The target is a ribosomal protein eL8/eL30/eS12/Gadd45 domain-containing protein from Lactobacillaceae.

Target sequence: MTNQEKAQQLLGLVRRAGQLTTGEQFTLASIRDRSAKLVILANDASDNTLKQFRDKTASYQISLDETFTKADLSAAIGMKRTVVAIKDAGFADKLKALLS

Starting nanobody (VHH), numbered sequentially along the chain: QVQLVESGGGLVQAGGSLRLSCAASGFTFSNYYMAWFRRAPGKEREFVAAINVAEGDTYYADSVKGRFTISRDHAKNTVSLQMNSLRPEDTAVYYCAAFPIYGDDYDSGDDYGYWGQGTRVTVSA

In silico complex, binder last:
Amino acid sequence: MTNQEKAQQLLGLVRRAGQLTTGEQFTLASIRDRSAKLVILANDASDNTLKQFRDKTASYQISLDETFTKADLSAAIGMKRTVVAIKDAGFADKLKALLS
Amino acid sequence: QVQLVESGGGLVQAGGSLRLSCAASGFTFSNYYMAWFRRAPGKEREFVAAINVAEGDTYYADSVKGRFTISRDHAKNTVSLQMNSLRPEDTAVYYCAAFPIYGDDYDSGDDYGYWGQGTRVTVSA
């Protein structure tokens, strides 16, 4: 499997392990309180959404990944989402390594 | 019918070791992540370790990295957790879990997947 395919499978486990925050408002909150360890943002989100999360993660120094389309991210986690956050540092580190 | 049966829990002194085992039946073992979670008294369930059974990739929570090792045995359909350098904060009920590798249209909560009934680990000071 490619590293991107491995990351998609790992995202499924992250969700099942209860370590995934989903939805724009919950993800923004997790950036502000620094519980987010990695934010994954669909690269085909609207310009407003892209700017919002790029600015917010930069401001709070939270890692941001834009490798996946909305379709790929949604398939990996089994629910329709434009942005998610990883709450667990171990999962976040593995995902960052796969997606770098 | 899917069954996950944990064993190997018990009482151990700090600095000691235990090996937990999880016997799995009723599904194709290699299509799953196998994982260990734990729940301490009064706390939420937390992730401990996982293994991709087919590929052998392993994943660990920061709190156990370097001390715990997850492994699998394809012939016996078991996953094990070797727990070394145990600390009192490792005291918990440890649960074996199985999650499908490929995503489905499941609409489930945090307990999605198959779960064992748990085995208690107590680490005394």

All structures and binding outcomes described here are computed predictions, not measurements.

## Round 1: F99D

Q: The binder's F99, in CDR3, rests against target L13 and R16. What does F99D do?

A: It is predicted to destabilize the complex severely, so the starting design remains the template. No reliable pose emerges. Aspartate might seem a partner for arginine, but it probably cannot replace a ring covering leucine and the arginine's nonpolar stem.

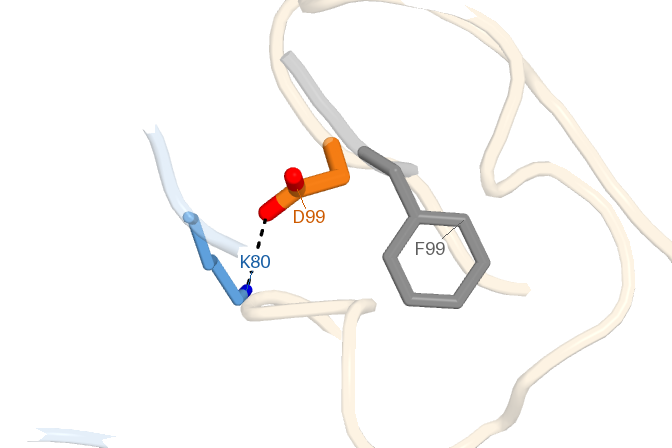
F99D with target K80, the old binder overlaid on the new pose (old side chain gray, new one orange, target residues blue). Dashes in these pictures mark polar contacts in a single prediction; a bond that most other predictions lack is treated as absent in the text.

## Round 2: T58E

Q: In CDR2, T58 only grazes target K94. How does T58E fare?

A: Predicted binding is essentially unchanged, and the template keeps threonine. Glutamate also just brushes the lysine, so the opposite charges apparently form no useful pair.

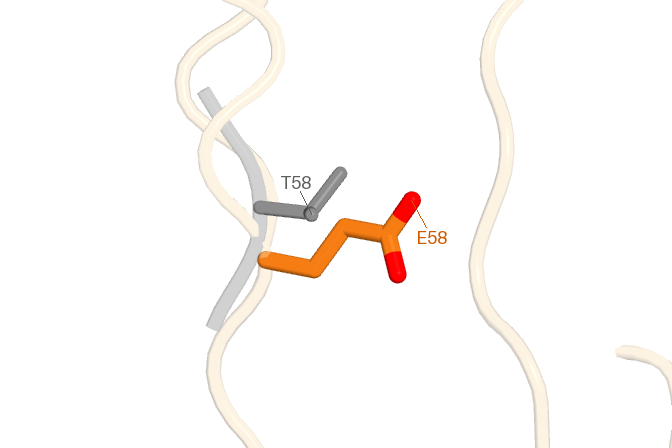
T58E, with no target residue near enough to draw.

## Round 3: Y33E

Q: Y33 in CDR1 lies against target Q9 and L13 and hydrogen-bonds to the backbone of Q9 and L10. What follows from Y33E?

A: The variant is expected to be a weaker binder and is set aside. Its placement is uncertain. Glutamate likely suits this helical patch poorly, lacking both the broad ring and the hydroxyl donor.

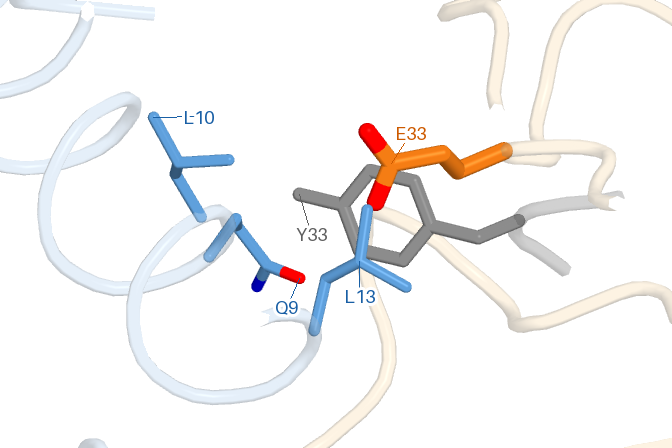
Y33E with target Q9, L10 and L13.

## Round 4: F99M

Q: F99M puts a flexible, nonpolar chain in place of the CDR3 ring that meets target L13 and R16. What is the result?

A: The design is predicted to bind far worse, and F99 stays. No dependable pose is found. Hydrophobicity alone seems insufficient here, which suggests that the ring's flat, rigid shape matters.

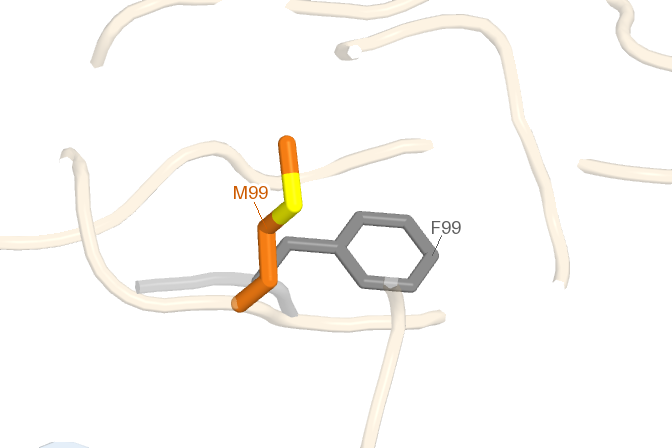
F99M, the old binder overlaid on the new pose, with no target residue in drawing range.

## Round 5: Y59V

Q: CDR2 residue Y59 sits against target L10 and K94. How does Y59V compare?

A: It is inferior by the score and is dropped. The model cannot place this binder with confidence. A short, branched valine probably cannot span the leucine and the lysine's hydrocarbon stem as tyrosine does.

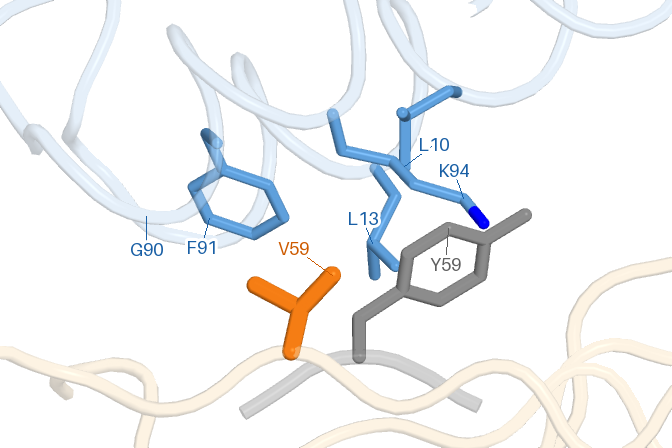
Y59V with target L10, L13, F91 and K94.

## Round 6: I101Y

Q: I101 in CDR3 touches target Q9. What happens with I101Y?

A: The edit is predicted to stabilize the complex and enters the template. Y101 lies against target Q8 and Q9 and hydrogen-bonds to Q8. The pose also shifts, bringing binder Y102 against target G12 and R16, with a hydrogen bond to R16. A ring with a polar tip plausibly suits the two glutamines, though the repositioning may supply part of the gain.

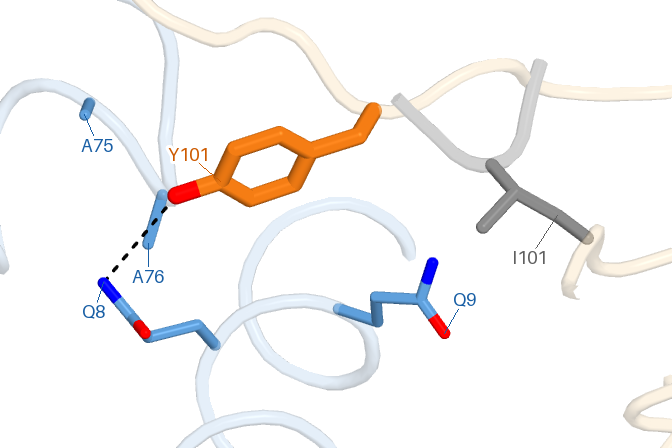
I101Y with target Q8, Q9, A75 and A76.

## Round 7: T58Y

Q: T58Y places a ring at the CDR2 position that skims target K94. What is the effect?

A: A much weaker binder is expected, so T58 is retained. There is no trustworthy pose, and the faint original contact does not explain the loss. Since glutamate is tolerated, the ring's bulk may be the difficulty.

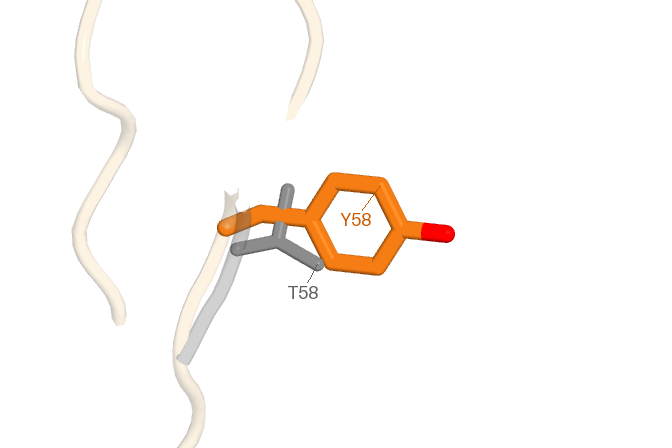
T58Y, with no target residue close enough to show.

## Round 8: Y102G

Q: Y102 in CDR3 now contacts target G12, R16, I77 and G78, and hydrogen-bonds to R16. What does Y102G do?

A: Predicted binding is far worse, and the edit is discarded. No clear binding arrangement emerges. Glycine removes the whole side chain from this patch and may also loosen the loop.

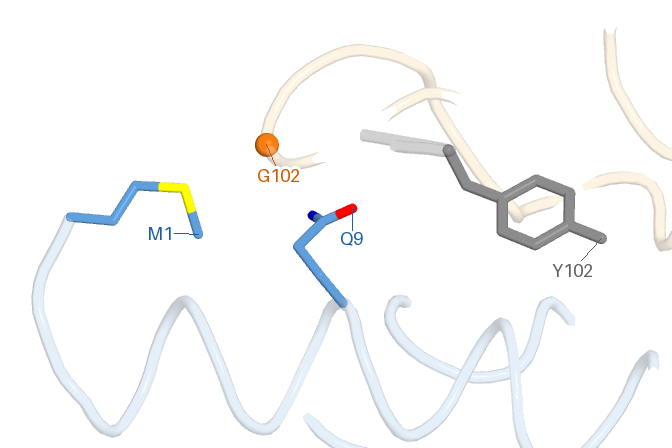
Y102G with target M1 and Q9, the old binder overlaid on the new pose.

## Round 9: F99Q

Q: F99Q swaps the CDR3 ring beside target L13 and R16 for a neutral amide. How does it fare?

A: By the score it is far inferior, leaving the template unchanged. The pose is unresolved. Charged, nonpolar and neutral polar replacements all fall short, which points to the missing ring as the shared cause.

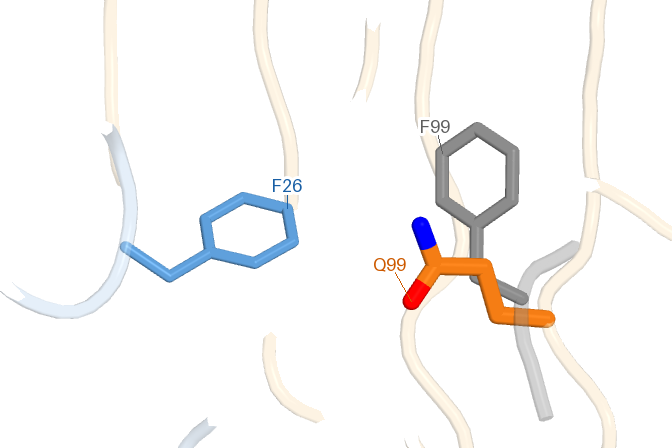
F99Q with target F26, the old binder overlaid on the new pose.

## Round 10: Y102F

Q: CDR3's Y102 covers target G12, R16, I77 and G78 and hydrogen-bonds to R16. What happens when Y102F removes its hydroxyl?

A: The variant is predicted to bind about equally well, and the template keeps tyrosine. Phenylalanine touches the same residues without the hydrogen bond, so the ring appears to do most of the work.

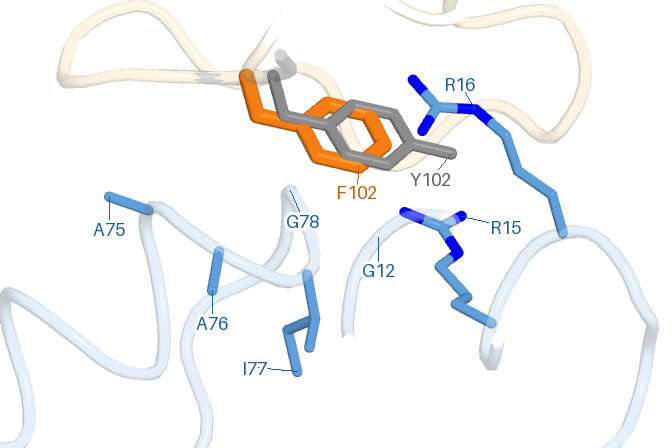
Y102F with target G12, R16, I77 and G78.

## Round 11: N52Q

Q: N52 in CDR2 makes only glancing contact with target Q9. What comes of N52Q?

A: This design is expected to be a stronger binder and becomes the template. Q52 hydrogen-bonds to target Q9 and rests against M1. Binder E55 also gains contact with target M1 and a hydrogen bond to its backbone, while the backbone of binder P100 bonds to target R16. The extra methylene probably lets the amide reach its partner.

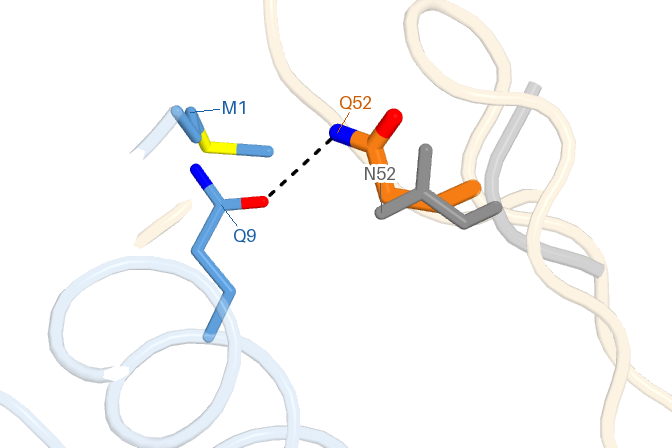
N52Q with target M1 and Q9.

## Round 12: P100R

Q: P100 in CDR3 hydrogen-bonds through its backbone to target R16. How does P100R compare?

A: It is predicted to bind better and is carried forward. R100 keeps the backbone bond, and the backbone of binder D111 gains one to target R16. Binder Y101 loses contact with target A76, as does binder Y102 with target G12. The new side chain has no evident target partner, so replacing proline may help by letting the loop settle differently.

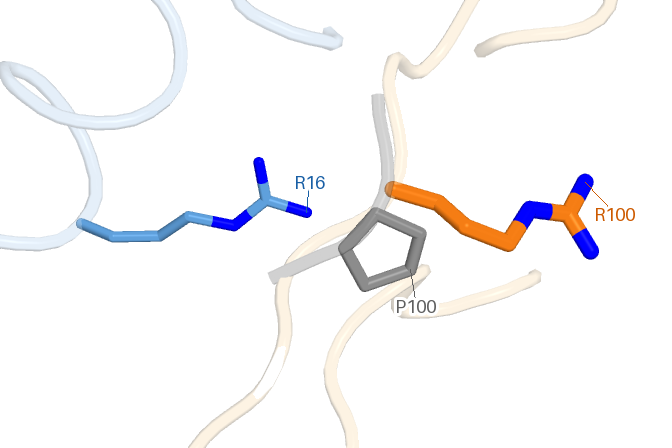
P100R with target R16.

## Round 13: Y33I

Q: In the current template, CDR1's Y33 lies across target Q9, L10 and L13. What does Y33I do?

A: It is predicted to destabilize the complex greatly, and Y33 stays. Isoleucine touches target Q9 and L13 but no longer L10. Binder F47 gains contact with target L13, and binder Q52 bonds to the backbone of target K6. However, binder Y101 loses its hydrogen bond to target Q8, and binder E55 and Y106 lose packing against target M1 and M79, respectively. Taken with Y33E, this suggests that the ring helps seat the whole interface.

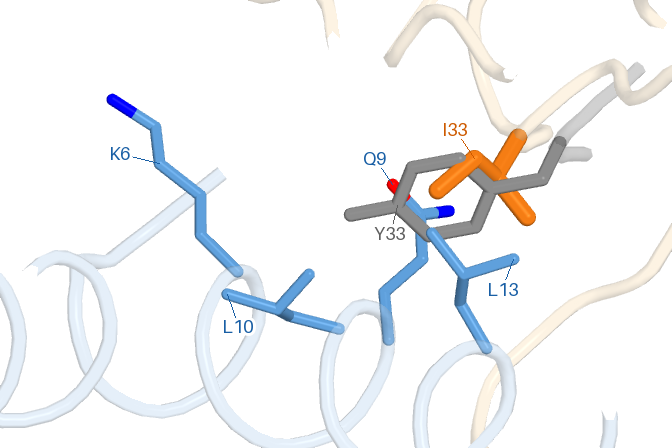
Y33I with target K6, Q9, L10 and L13.

## Round 14: D104G

Q: D104 in CDR3 scarcely reaches target A75. What is the effect of D104G?

A: The variant is far inferior by the score and is not kept. It has no reliable pose, and so slight a contact cannot explain the drop. Aspartate may support a loop shape that glycine leaves too flexible.

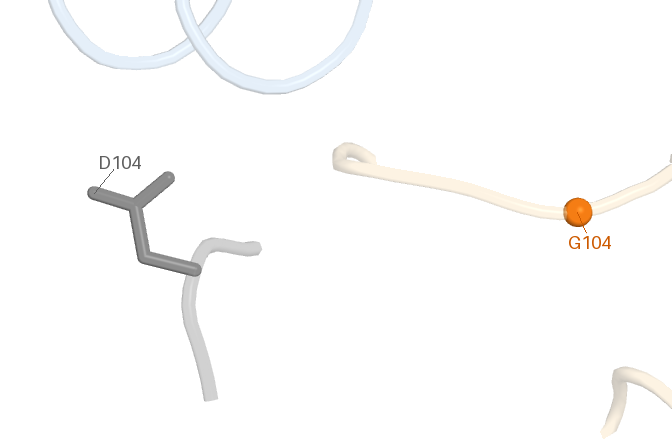
D104G, the old binder overlaid on the new pose, with no target residue near enough to draw.

## Round 15: N31D

Q: The backbone of N31, in CDR1, hydrogen-bonds to target Q9. How does N31D fare?

A: It is expected to be a far weaker binder, so N31 remains. D31 makes no persistent contact with the target. Although the original bond uses the backbone, a new negative charge could shift the loop enough to break it.

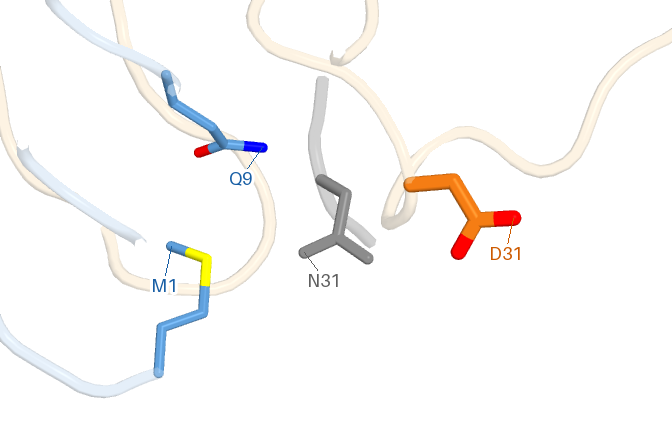
N31D with target M1 and Q9.

## Round 16: Y102R

Q: Y102 in CDR3 hydrogen-bonds to target R16 and leans on R16, I77 and G78. What follows from Y102R?

A: Much worse binding is predicted, and the edit is rejected. R102 finds no lasting target contact, and the backbone hydrogen bonds from binder G103 to target A75 and binder D111 to target R16 disappear. Besides removing the ring, the edit may introduce repulsion from target R15 and R16.

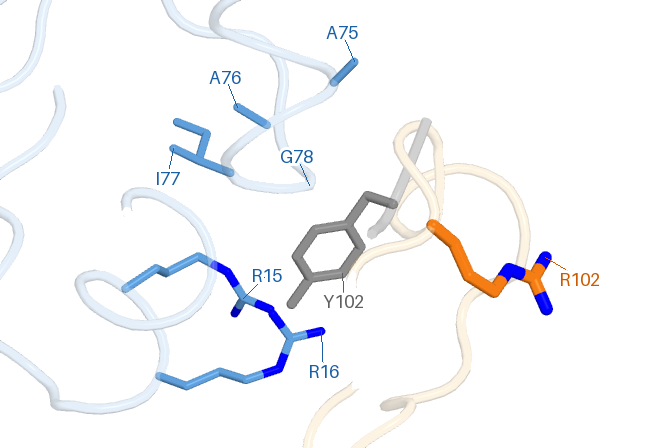
Y102R with target R15, R16, A75, I77 and G78.

## Round 17: D104F

Q: D104F puts a large nonpolar ring where CDR3 just brushes target A75. What is the result?

A: The edit is predicted to destabilize the complex sharply, and D104 is kept. The binder's placement is uncertain, and contacts again offer no explanation. With both glycine and phenylalanine disfavored, the loop may depend on aspartate's charge or hydrogen bonding.

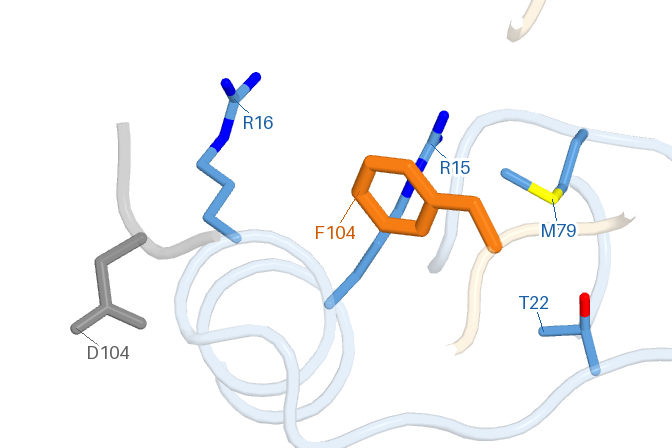
D104F with target R15, R16, T22 and M79, the old binder overlaid on the new pose.

## Round 18: F99D

Q: CDR3's F99 still rests against target L13 and R16. What does F99D do in a template carrying N52Q/P100R/I101Y?

A: Once more a far weaker binder is expected, and the template stands. No convincing pose forms. The contacts gained elsewhere apparently cannot make up for this ring.

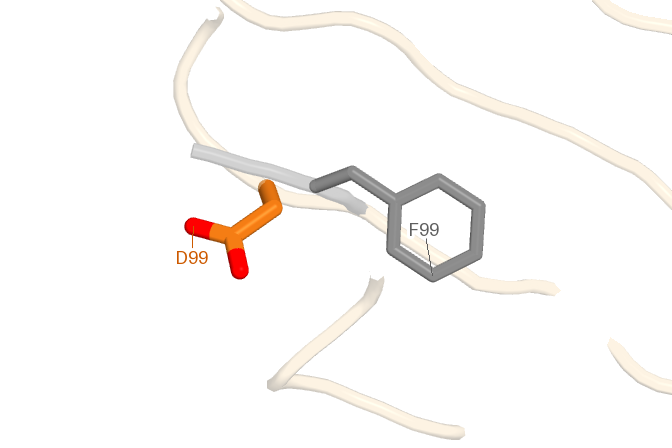
F99D, the old binder overlaid on the new pose, with no target residue close enough to show.

## Round 19: Y102G

Q: With R100 in CDR3, Y102 contacts target R16, I77 and G78 and keeps its hydrogen bond to R16. How does Y102G fare here?

A: It is predicted to bind far worse and is not adopted. The pose is again undetermined. Of the replacements tried at this position, only phenylalanine is tolerated, consistent with a need for an aromatic ring.

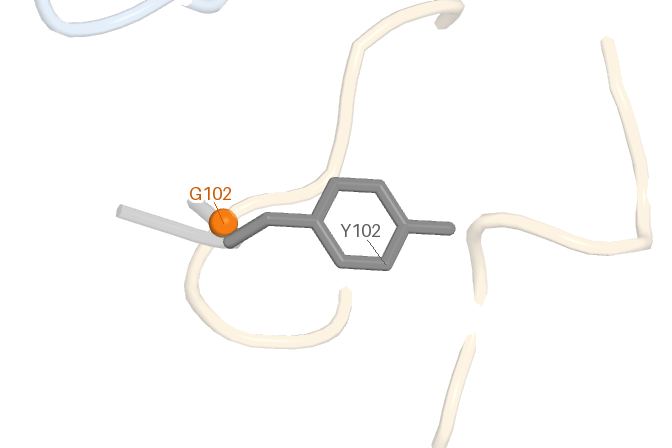
Y102G, the old binder overlaid on the new pose, with no target residue in drawing range.

## The resulting design

The best design carries N52Q/P100R/I101Y and is predicted to bind far better than the starting nanobody.

Final sequence: QVQLVESGGGLVQAGGSLRLSCAASGFTFSNYYMAWFRRAPGKEREFVAAIQVAEGDTYYADSVKGRFTISRDHAKNTVSLQMNSLRPEDTAVYYCAAFRYYGDDYDSGDDYGYWGQGTRVTVSA

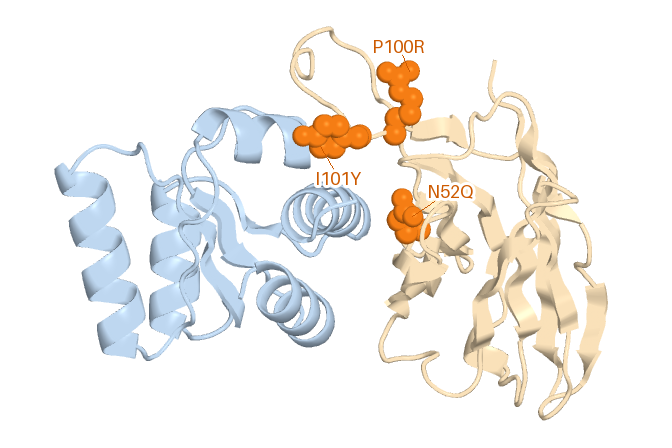
The whole final complex, with the target pale blue, the binder pale orange and the N52Q/P100R/I101Y side chains as orange spheres.

## What this target wants

The predictions favor aromatic side chains along the target's helical stretch from Q8 to A17. Binder Y33, Y59 and F99 cover the surface around target L10 and L13, while framework F37 and F47, both untested, meet target A17. Binder position 102 accepts tyrosine or phenylalanine against target R16, I77 and G78, and binder Y106, also untested, extends the interface to target M79 and K80.

Around these rings, the predictions favor polar groups with enough reach: tyrosine at binder 101 for target Q8, and glutamine at binder 52 for target Q9. Arginine is preferred to proline at binder 100, possibly because it lets the CDR3 backbone engage target R16 more fully.

They disfavor the nonaromatic replacements tried at binder 33, 59, 99 and 102, including hydrophobic ones, as well as tyrosine at 58. They also argue for keeping binder N31 and D104, whose side chains make little target contact but whose tested replacements carry a large predicted cost.